User: The target is a CsbD-like domain-containing protein from Sandaracinus amylolyticus.

Target sequence: MTWDDIAARWRQLKGQVKTEFGKLDDDTFDAIGGDRERLVAALEEKYGYPKEHAVQRVDSWVSRLDLRSRPASATATT

Starting antibody Fv: VH: QVQLQESGPGLVKPSETLSLTCTVSGGSISTGGILWGWIRQPPGKGLEWIGSINAEGSTYYNPSLKSRVTISVDTSKNQFSLKMNSMTAADTAVYYCARINNFEEEEEEGKIIRFVGYWGQGTLVTVSS VL: QSALTQPPSVSGAPGQRVAISCTGSSAHIGKGAAVHWYQQLPRTAPKLLIYGSDFRASGVPDRFSGSQSGTSASLVITGLQPEDEADYFCQSADGKTGALVFGTGTKVTVL

Computed backbone of the complex, before any changes:
Amino acid sequence: MTWDDIAARWRQLKGQVKTEFGKLDDDTFDAIGGDRERLVAALEEKYGYPKEHAVQRVDSWVSRLDLRSRPASATATT
Amino acid sequence: QVQLQESGPGLVKPSETLSLTCTVSGGSISTGGILWGWIRQPPGKGLEWIGSINAEGSTYYNPSLKSRVTISVDTSKNQFSLKMNSMTAADTAVYYCARINNFEEEEEEGKIIRFVGYWGQGTLVTVSS
Amino acid sequence: QSALTQPPSVSGAPGQRVAISCTGSSAHIGKGAAVHWYQQLPRTAPKLLIYGSDFRASGVPDRFSGSQSGTSASLVITGLQPEDEADYFCQSADGKTGALVFGTGTKVTVL
């Protein structure tokens, strides 16, 4: 997923975002609005991460979103 | 960016109480996953952690100093403070306030990550003999 | 005993590699407590170099690296430069008490 895709789906992703980042309250979630830099800043504020650690955590989450949203060859195995 | 500035007297008489305040700017003292600490360094010597406090007021003290140390936080002023009673010449040191990152490592279960992300510039406190 | 043990000094010529050891009790480093490293230039406050055993803090050159194994951690400086002449401290924490435990310090001299 690109960050444009994430922003477009932000409200649909709320459950997954709050499961991954449980310290984000609803007001913080709304303020992020699917913006990568705002999510990074929210992790710094809520988790006490250094910026580079928050970036790594966000990028890891996005990587897992891509894997979960596109199961490889599910229709091709049969 | 987050900055810390110590303030307080640089000279303390023996047996008196040291009182220092740290003013936090560029960030909130209520930031999650942060401990606010005091660390000292006698001239030409190593670093000694004095104690820490979280935004809710929970304190952790160096056992060797605990009987004479009080750390407090004032979130409305974005400040935290150190009081140390019964000062002696052995307490002459540079005193640093510290923003201590405190979080659990995601990839290694139960591993606590606790380090000083930001230091104040330090203030020399001399105890007159 | 509340200090981590470091060599009092190490030295190297510009461009060389130096390594600084940090050893502690099994209650700290040996139980998987992360080790962090600070650089202290003369008459200045310490500055974070490495946290979480091997992560470089923002703005720290990649010639600085950290590692940890058993009861020991190491800071390595490659391509040693004159500005690297400083005191270096390791630090761990007691997860049970919240105590920060600093190393004894190592002076790095650039020849």

All structures and binding outcomes here are computed, not measured.

With each chain numbered sequentially, what happens with VH Ile34→Val and Phe103→Met plus VL Tyr51→Lys and Arg56→Pro?

Advisor: The modelled interface deteriorates. Originally, VH Ile34 in CDR-H1 rests on target Gly48, and VH Phe103 in CDR-H3 lies against target Tyr49, Pro50 and His53. VL framework residue Tyr51 also meets that proline, while VL Arg56 grazes target Glu52. The variant cannot be placed reliably, perhaps because it loses aromatic rings around the proline.

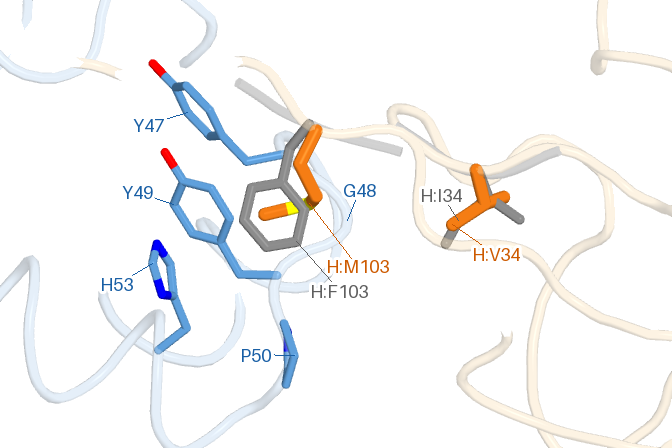
VH Phe103→Met and Ile34→Val overlaid on the earlier pose near target Gly48 and Pro50, with old side chains gray, new ones orange and target residues blue. Each close-up shows one of several predicted models, with close polar atoms joined by dashes; the text counts only contacts that most of the models share.

User: What about VH Thr31→Arg with Gly33→Val?

Advisor: This pair is predicted to weaken binding. In CDR-H1, VH Thr31 leans on target Glu45, and VH Gly33 skims target Lys46, Tyr47 and Gly48. No dependable pose emerges afterward. Branched valine may crowd the loop, but neither change is isolated here.

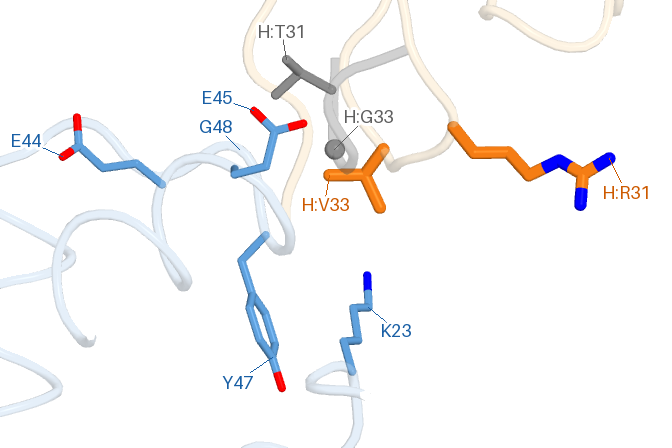
VH Gly33→Val and Thr31→Arg overlaid on the earlier pose near target Glu45, Tyr47 and Gly48.

User: And VH Gly33→Glu with Phe103→Ser?

Advisor: The variant comes out far behind in the prediction, with its placement uncertain. Serine probably cannot replace the ring against target Tyr49, Pro50 and His53, while glutamate adds bulk and charge where there was no side chain.

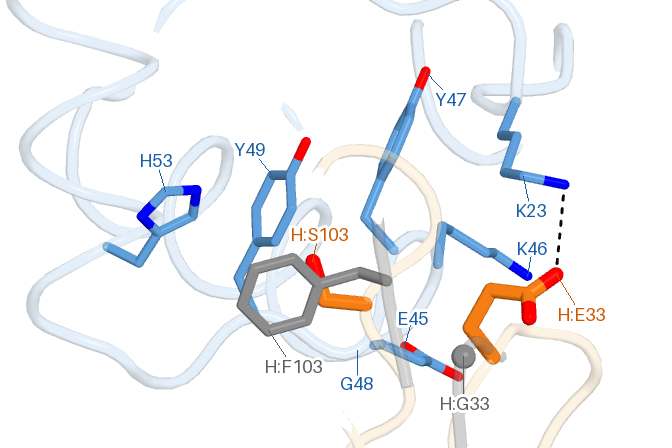
VH Phe103→Ser and Gly33→Glu with target Tyr47, Tyr49 and His53.

User: How do VH Thr31→His and Phe103→Tyr fare?

Advisor: Predicted binding is about the same, so the starting design remains the running best. VH Tyr103 keeps phenylalanine's partners, suggesting that the site accepts a similar ring. VH His31 stays against target Glu45 and hydrogen-bonds to its backbone, while VH Ile34 loses its packing against target Gly48.

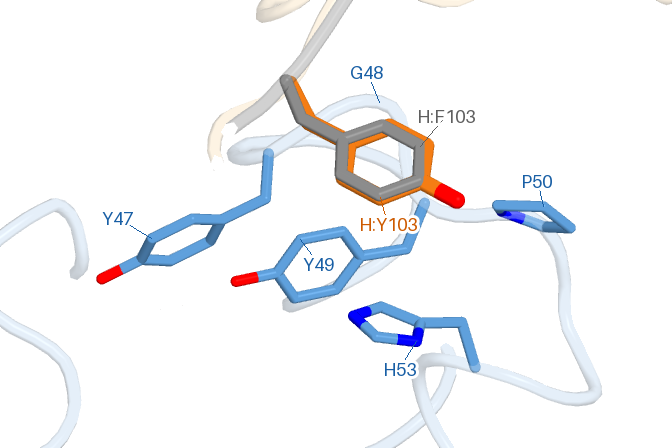
VH Phe103→Tyr beside target Tyr49, Pro50 and His53.

User: What follows from VH Glu106→Val with VL Tyr51→Gln?

Advisor: They are expected to reduce affinity sharply, and no trustworthy pose results. Valine cannot form the salt bridge from VH Glu106 in CDR-H3 to target Arg57, and glutamine removes a ring from target Pro50. Either loss could matter.

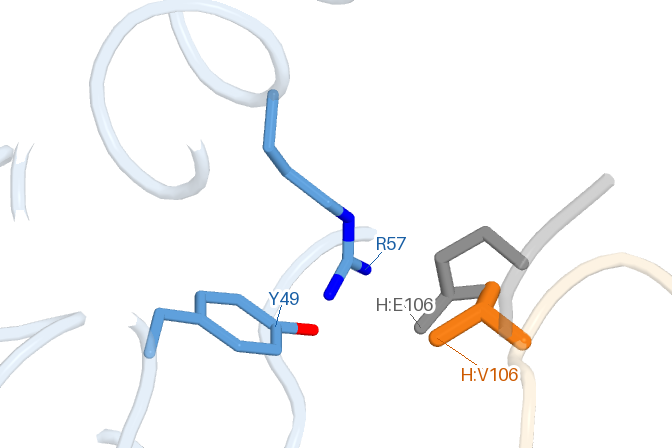
VH Glu106→Val overlaid on the earlier pose near target Tyr49 and Arg57.

User: What about VH Ser30→Lys with VL Phe55→Asn?

Advisor: The modelled interface improves, and both changes enter the running best. Neither residue at VH 30 holds a steady contact with the target, and the CDR-L2 change gives up phenylalanine's contact with target Gln56. The contacts do not explain the gain.

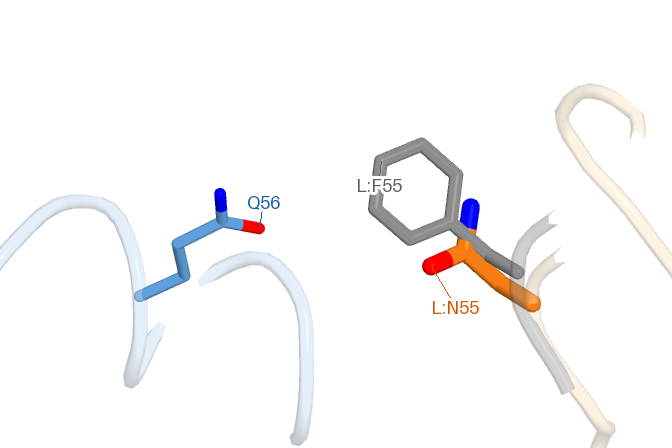
VL Phe55→Asn near target Gln56.

User: And VH Asn102→Trp, Phe103→Thr and Glu106→Lys with VL Tyr51→Leu?

Advisor: This variant is much less likely to bind, by the model, and has no reliable placement. VH Asn102 has no steady contact to lose, but VH Glu106 pairs with target Arg57 and hydrogen-bonds to target His53. Lysine could repel that arginine, and losing rings around target Pro50 may add to the cost.

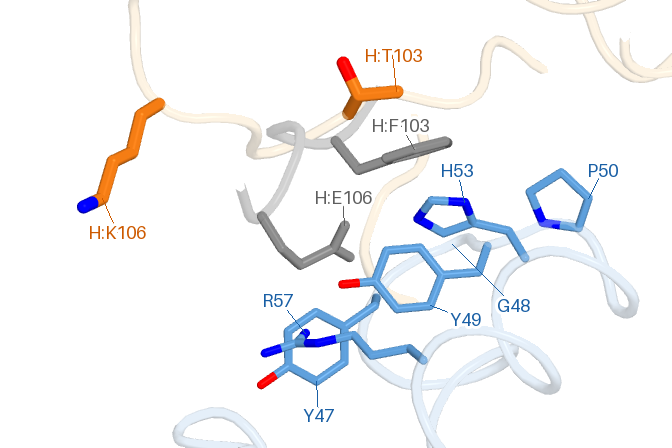
VH Phe103→Thr and Glu106→Lys overlaid on the earlier pose near target Pro50, His53 and Arg57.

User: What does VH Gly33→Ala do alone?

Advisor: It comes out behind in the prediction. Alanine only brushes the target, yet its neighbours lose contacts: VH Thr31's hydrogen bond to target Glu45, and VH Gly32's backbone bond and Ile34's packing with target Gly48. VL Tyr51 and Ser58 gain contacts around target Glu52, apparently too little to compensate. Even a methyl group seems to shift this loop.

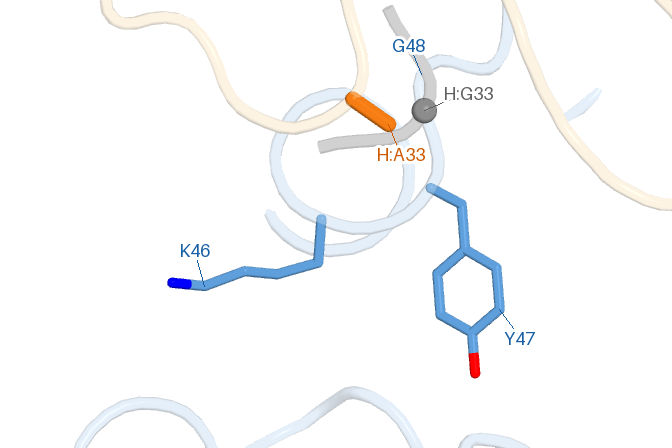
VH Gly33→Ala beside target Lys46, Tyr47 and Gly48.

User: How about VH Thr31→Tyr with Glu106→Phe?

Advisor: Expected affinity is essentially unchanged, and the running best stays. VH Tyr31 rests on target Glu45 without threonine's hydrogen bond. VH Phe106 lies against target His53 and Arg57, so packing may substitute for glutamate's polar bonds.

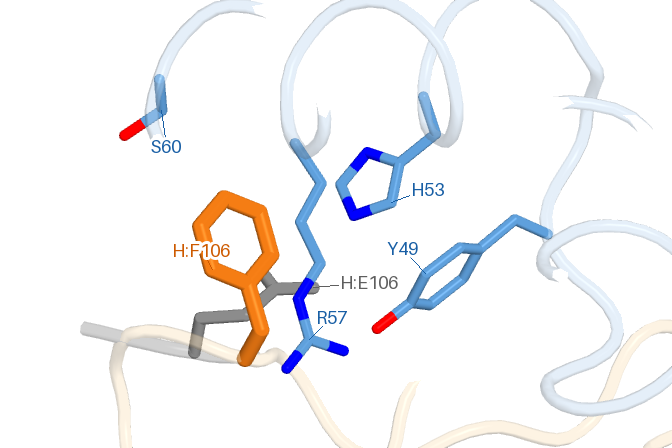
VH Glu106→Phe near target His53 and Arg57.

User: And VH Gly33→Asp with Asn102→Ser?

Advisor: The modelled interface deteriorates badly, leaving no convincing pose. VH Asn102 has no persistent target contact, so the likelier cause is a charged aspartate in the close approach to target Lys46, Tyr47 and Gly48.

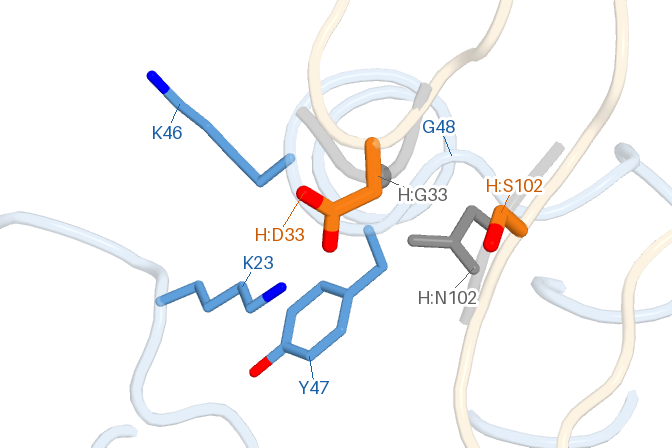
VH Gly33→Asp and Asn102→Ser with target Lys46, Tyr47 and Gly48.

User: What does VH Thr31→Arg do alone?

Advisor: It is predicted to strengthen binding and joins the running best. Arginine keeps the packing against target Glu45, trades threonine's hydrogen bond for a salt bridge, and hydrogen-bonds to the backbone of target Glu44. A long, positive side chain appears to suit this acidic helical patch. That points to VH Val33 as the earlier pair's problem, although the backgrounds differ.

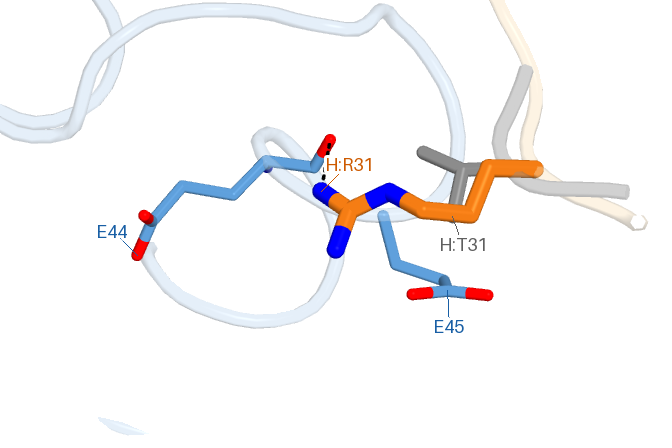
VH Thr31→Arg beside target Glu44 and Glu45.

User: What about VH Lys30→His, Gly33→Ser and Phe103→Leu with VL Tyr51→Ser?

Advisor: The prediction puts this variant far behind, without a settled pose. VH Lys30 only grazes target Glu45, so crowding at VH 33 and the loss of rings around target Pro50 are more plausible causes.

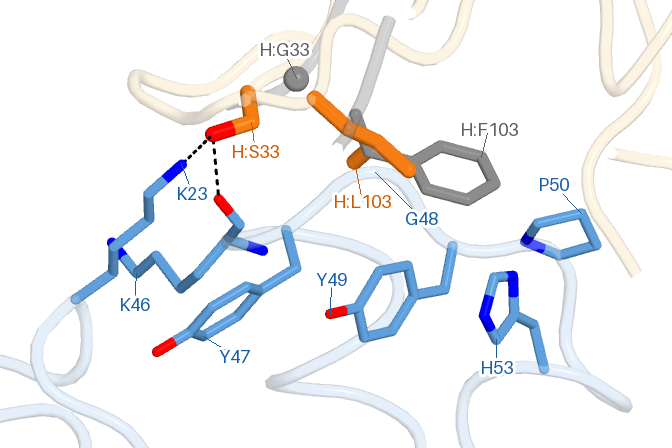
VH Phe103→Leu and Gly33→Ser with target Gly48, Tyr49 and Pro50.

User: And VH Gly32→Glu, Gly33→Ala, Asn102→Arg and Gly117→Tyr?

Advisor: Together they are expected to enhance affinity greatly, and all carry forward. VH Gly32's backbone bonds to target Glu45 and Gly48 give way to Glu32's salt bridge with target Lys46 and a backbone hydrogen bond to target Glu45, despite the like charges. VH Ala33 now bonds backbone to backbone with that target glutamate, while VH Arg102 makes only glancing contact.

In CDR-H3, VH Tyr117 reaches where glycine does not, lying against target Pro50 and Glu52 and hydrogen-bonding to the latter. VH Glu104 gains hydrogen bonds to target Tyr47 and Tyr49, though VH Arg31 and Glu106 lose some contacts. The rearranged interface may accommodate an alanine that is unfavorable alone, but no single change can take the credit.

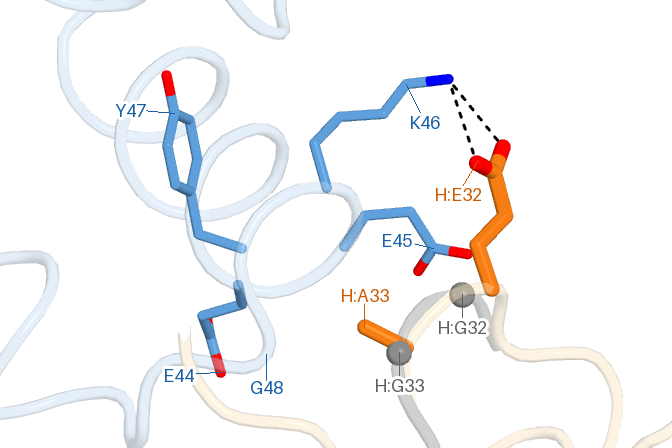
VH Gly32→Glu and Gly33→Ala near target Glu45 and Lys46, with the old binder overlaid on the new pose.

User: How do VH Glu32→Ile, Ala33→Val and Ile112→Leu fare with VL Asn55→Ile?

Advisor: By the model, this variant is far less likely to bind. VH Ile32 loses glutamate's contacts, including the salt bridge, and VH Val33 exchanges the backbone bond for packing against target Tyr47 and Gly48. VH Glu104 loses its bonds to target Tyr47 and Tyr49. VL Ile55 settles against target His53, and VH 112 still has no steady contact. The added packing seems a poor substitute for the polar network.

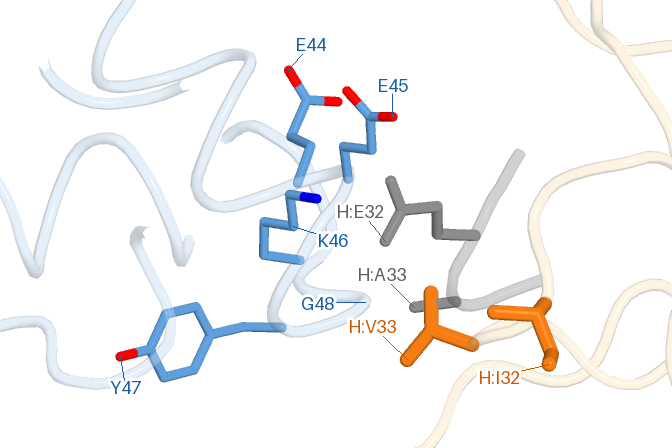
VH Ala33→Val and Glu32→Ile near target Glu45, Lys46 and Tyr47.

User: What does VL Ala57→Val do?

Advisor: It is predicted to weaken binding. Either residue at this CDR-L2 position just brushes target Glu52. However, VL Ser58 gains packing against that glutamate while VH Tyr117 loses it, and VH Glu104 loses a salt bridge to target Arg57. The extra bulk may act indirectly.

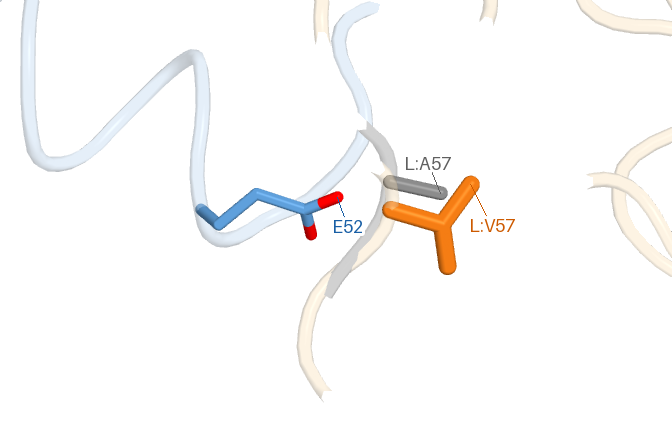
VL Ala57→Val near target Glu52.

User: Which design is best overall, and what does this target want?

Advisor: The best carries VH Ser30→Lys, Thr31→Arg, Gly32→Glu, Gly33→Ala, Asn102→Arg and Gly117→Tyr, plus VL Phe55→Asn. It comes out far ahead of the start in the prediction, with a confidently modelled interface.

Final sequence: VH: QVQLQESGPGLVKPSETLSLTCTVSGGSIKREAILWGWIRQPPGKGLEWIGSINAEGSTYYNPSLKSRVTISVDTSKNQFSLKMNSMTAADTAVYYCARINRFEEEEEEGKIIRFVYYWGQGTLVTVSS VL: QSALTQPPSVSGAPGQRVAISCTGSSAHIGKGAAVHWYQQLPRTAPKLLIYGSDNRASGVPDRFSGSQSGTSASLVITGLQPEDEADYFCQSADGKTGALVFGTGTKVTVL

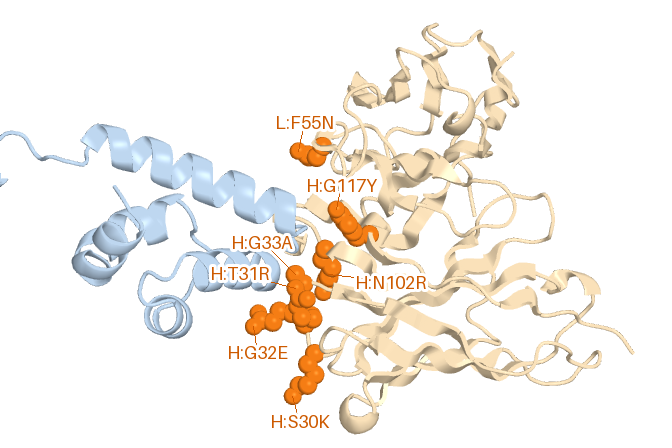
The final complex, with the target pale blue, the binder pale orange and changed side chains as orange spheres.

The predictions favor complementary charges in CDR-H1: VH Arg31 facing target Glu45 and, within its combination, VH Glu32 facing target Lys46. Around target Pro50 they favor aromatic rings, supplied by VH Phe103, Phe115 and Tyr117 and VL Tyr51, with tyrosine also tolerated at VH 103. Polar CDR-H3 residues complete the interface: VH Asn101 bonds to target Gly48, VH Glu104 to target Tyr47, Tyr49 and Arg57, and VH Glu105 and Glu106 to target Lys23.

They also favor keeping VH 33 tiny, as glycine or as alanine with its accompanying changes. They disfavor valine at VL 57, larger residues at VH 33, and nonaromatic replacements at VH 103 or VL 51, although only the VL 57 case is isolated from other changes.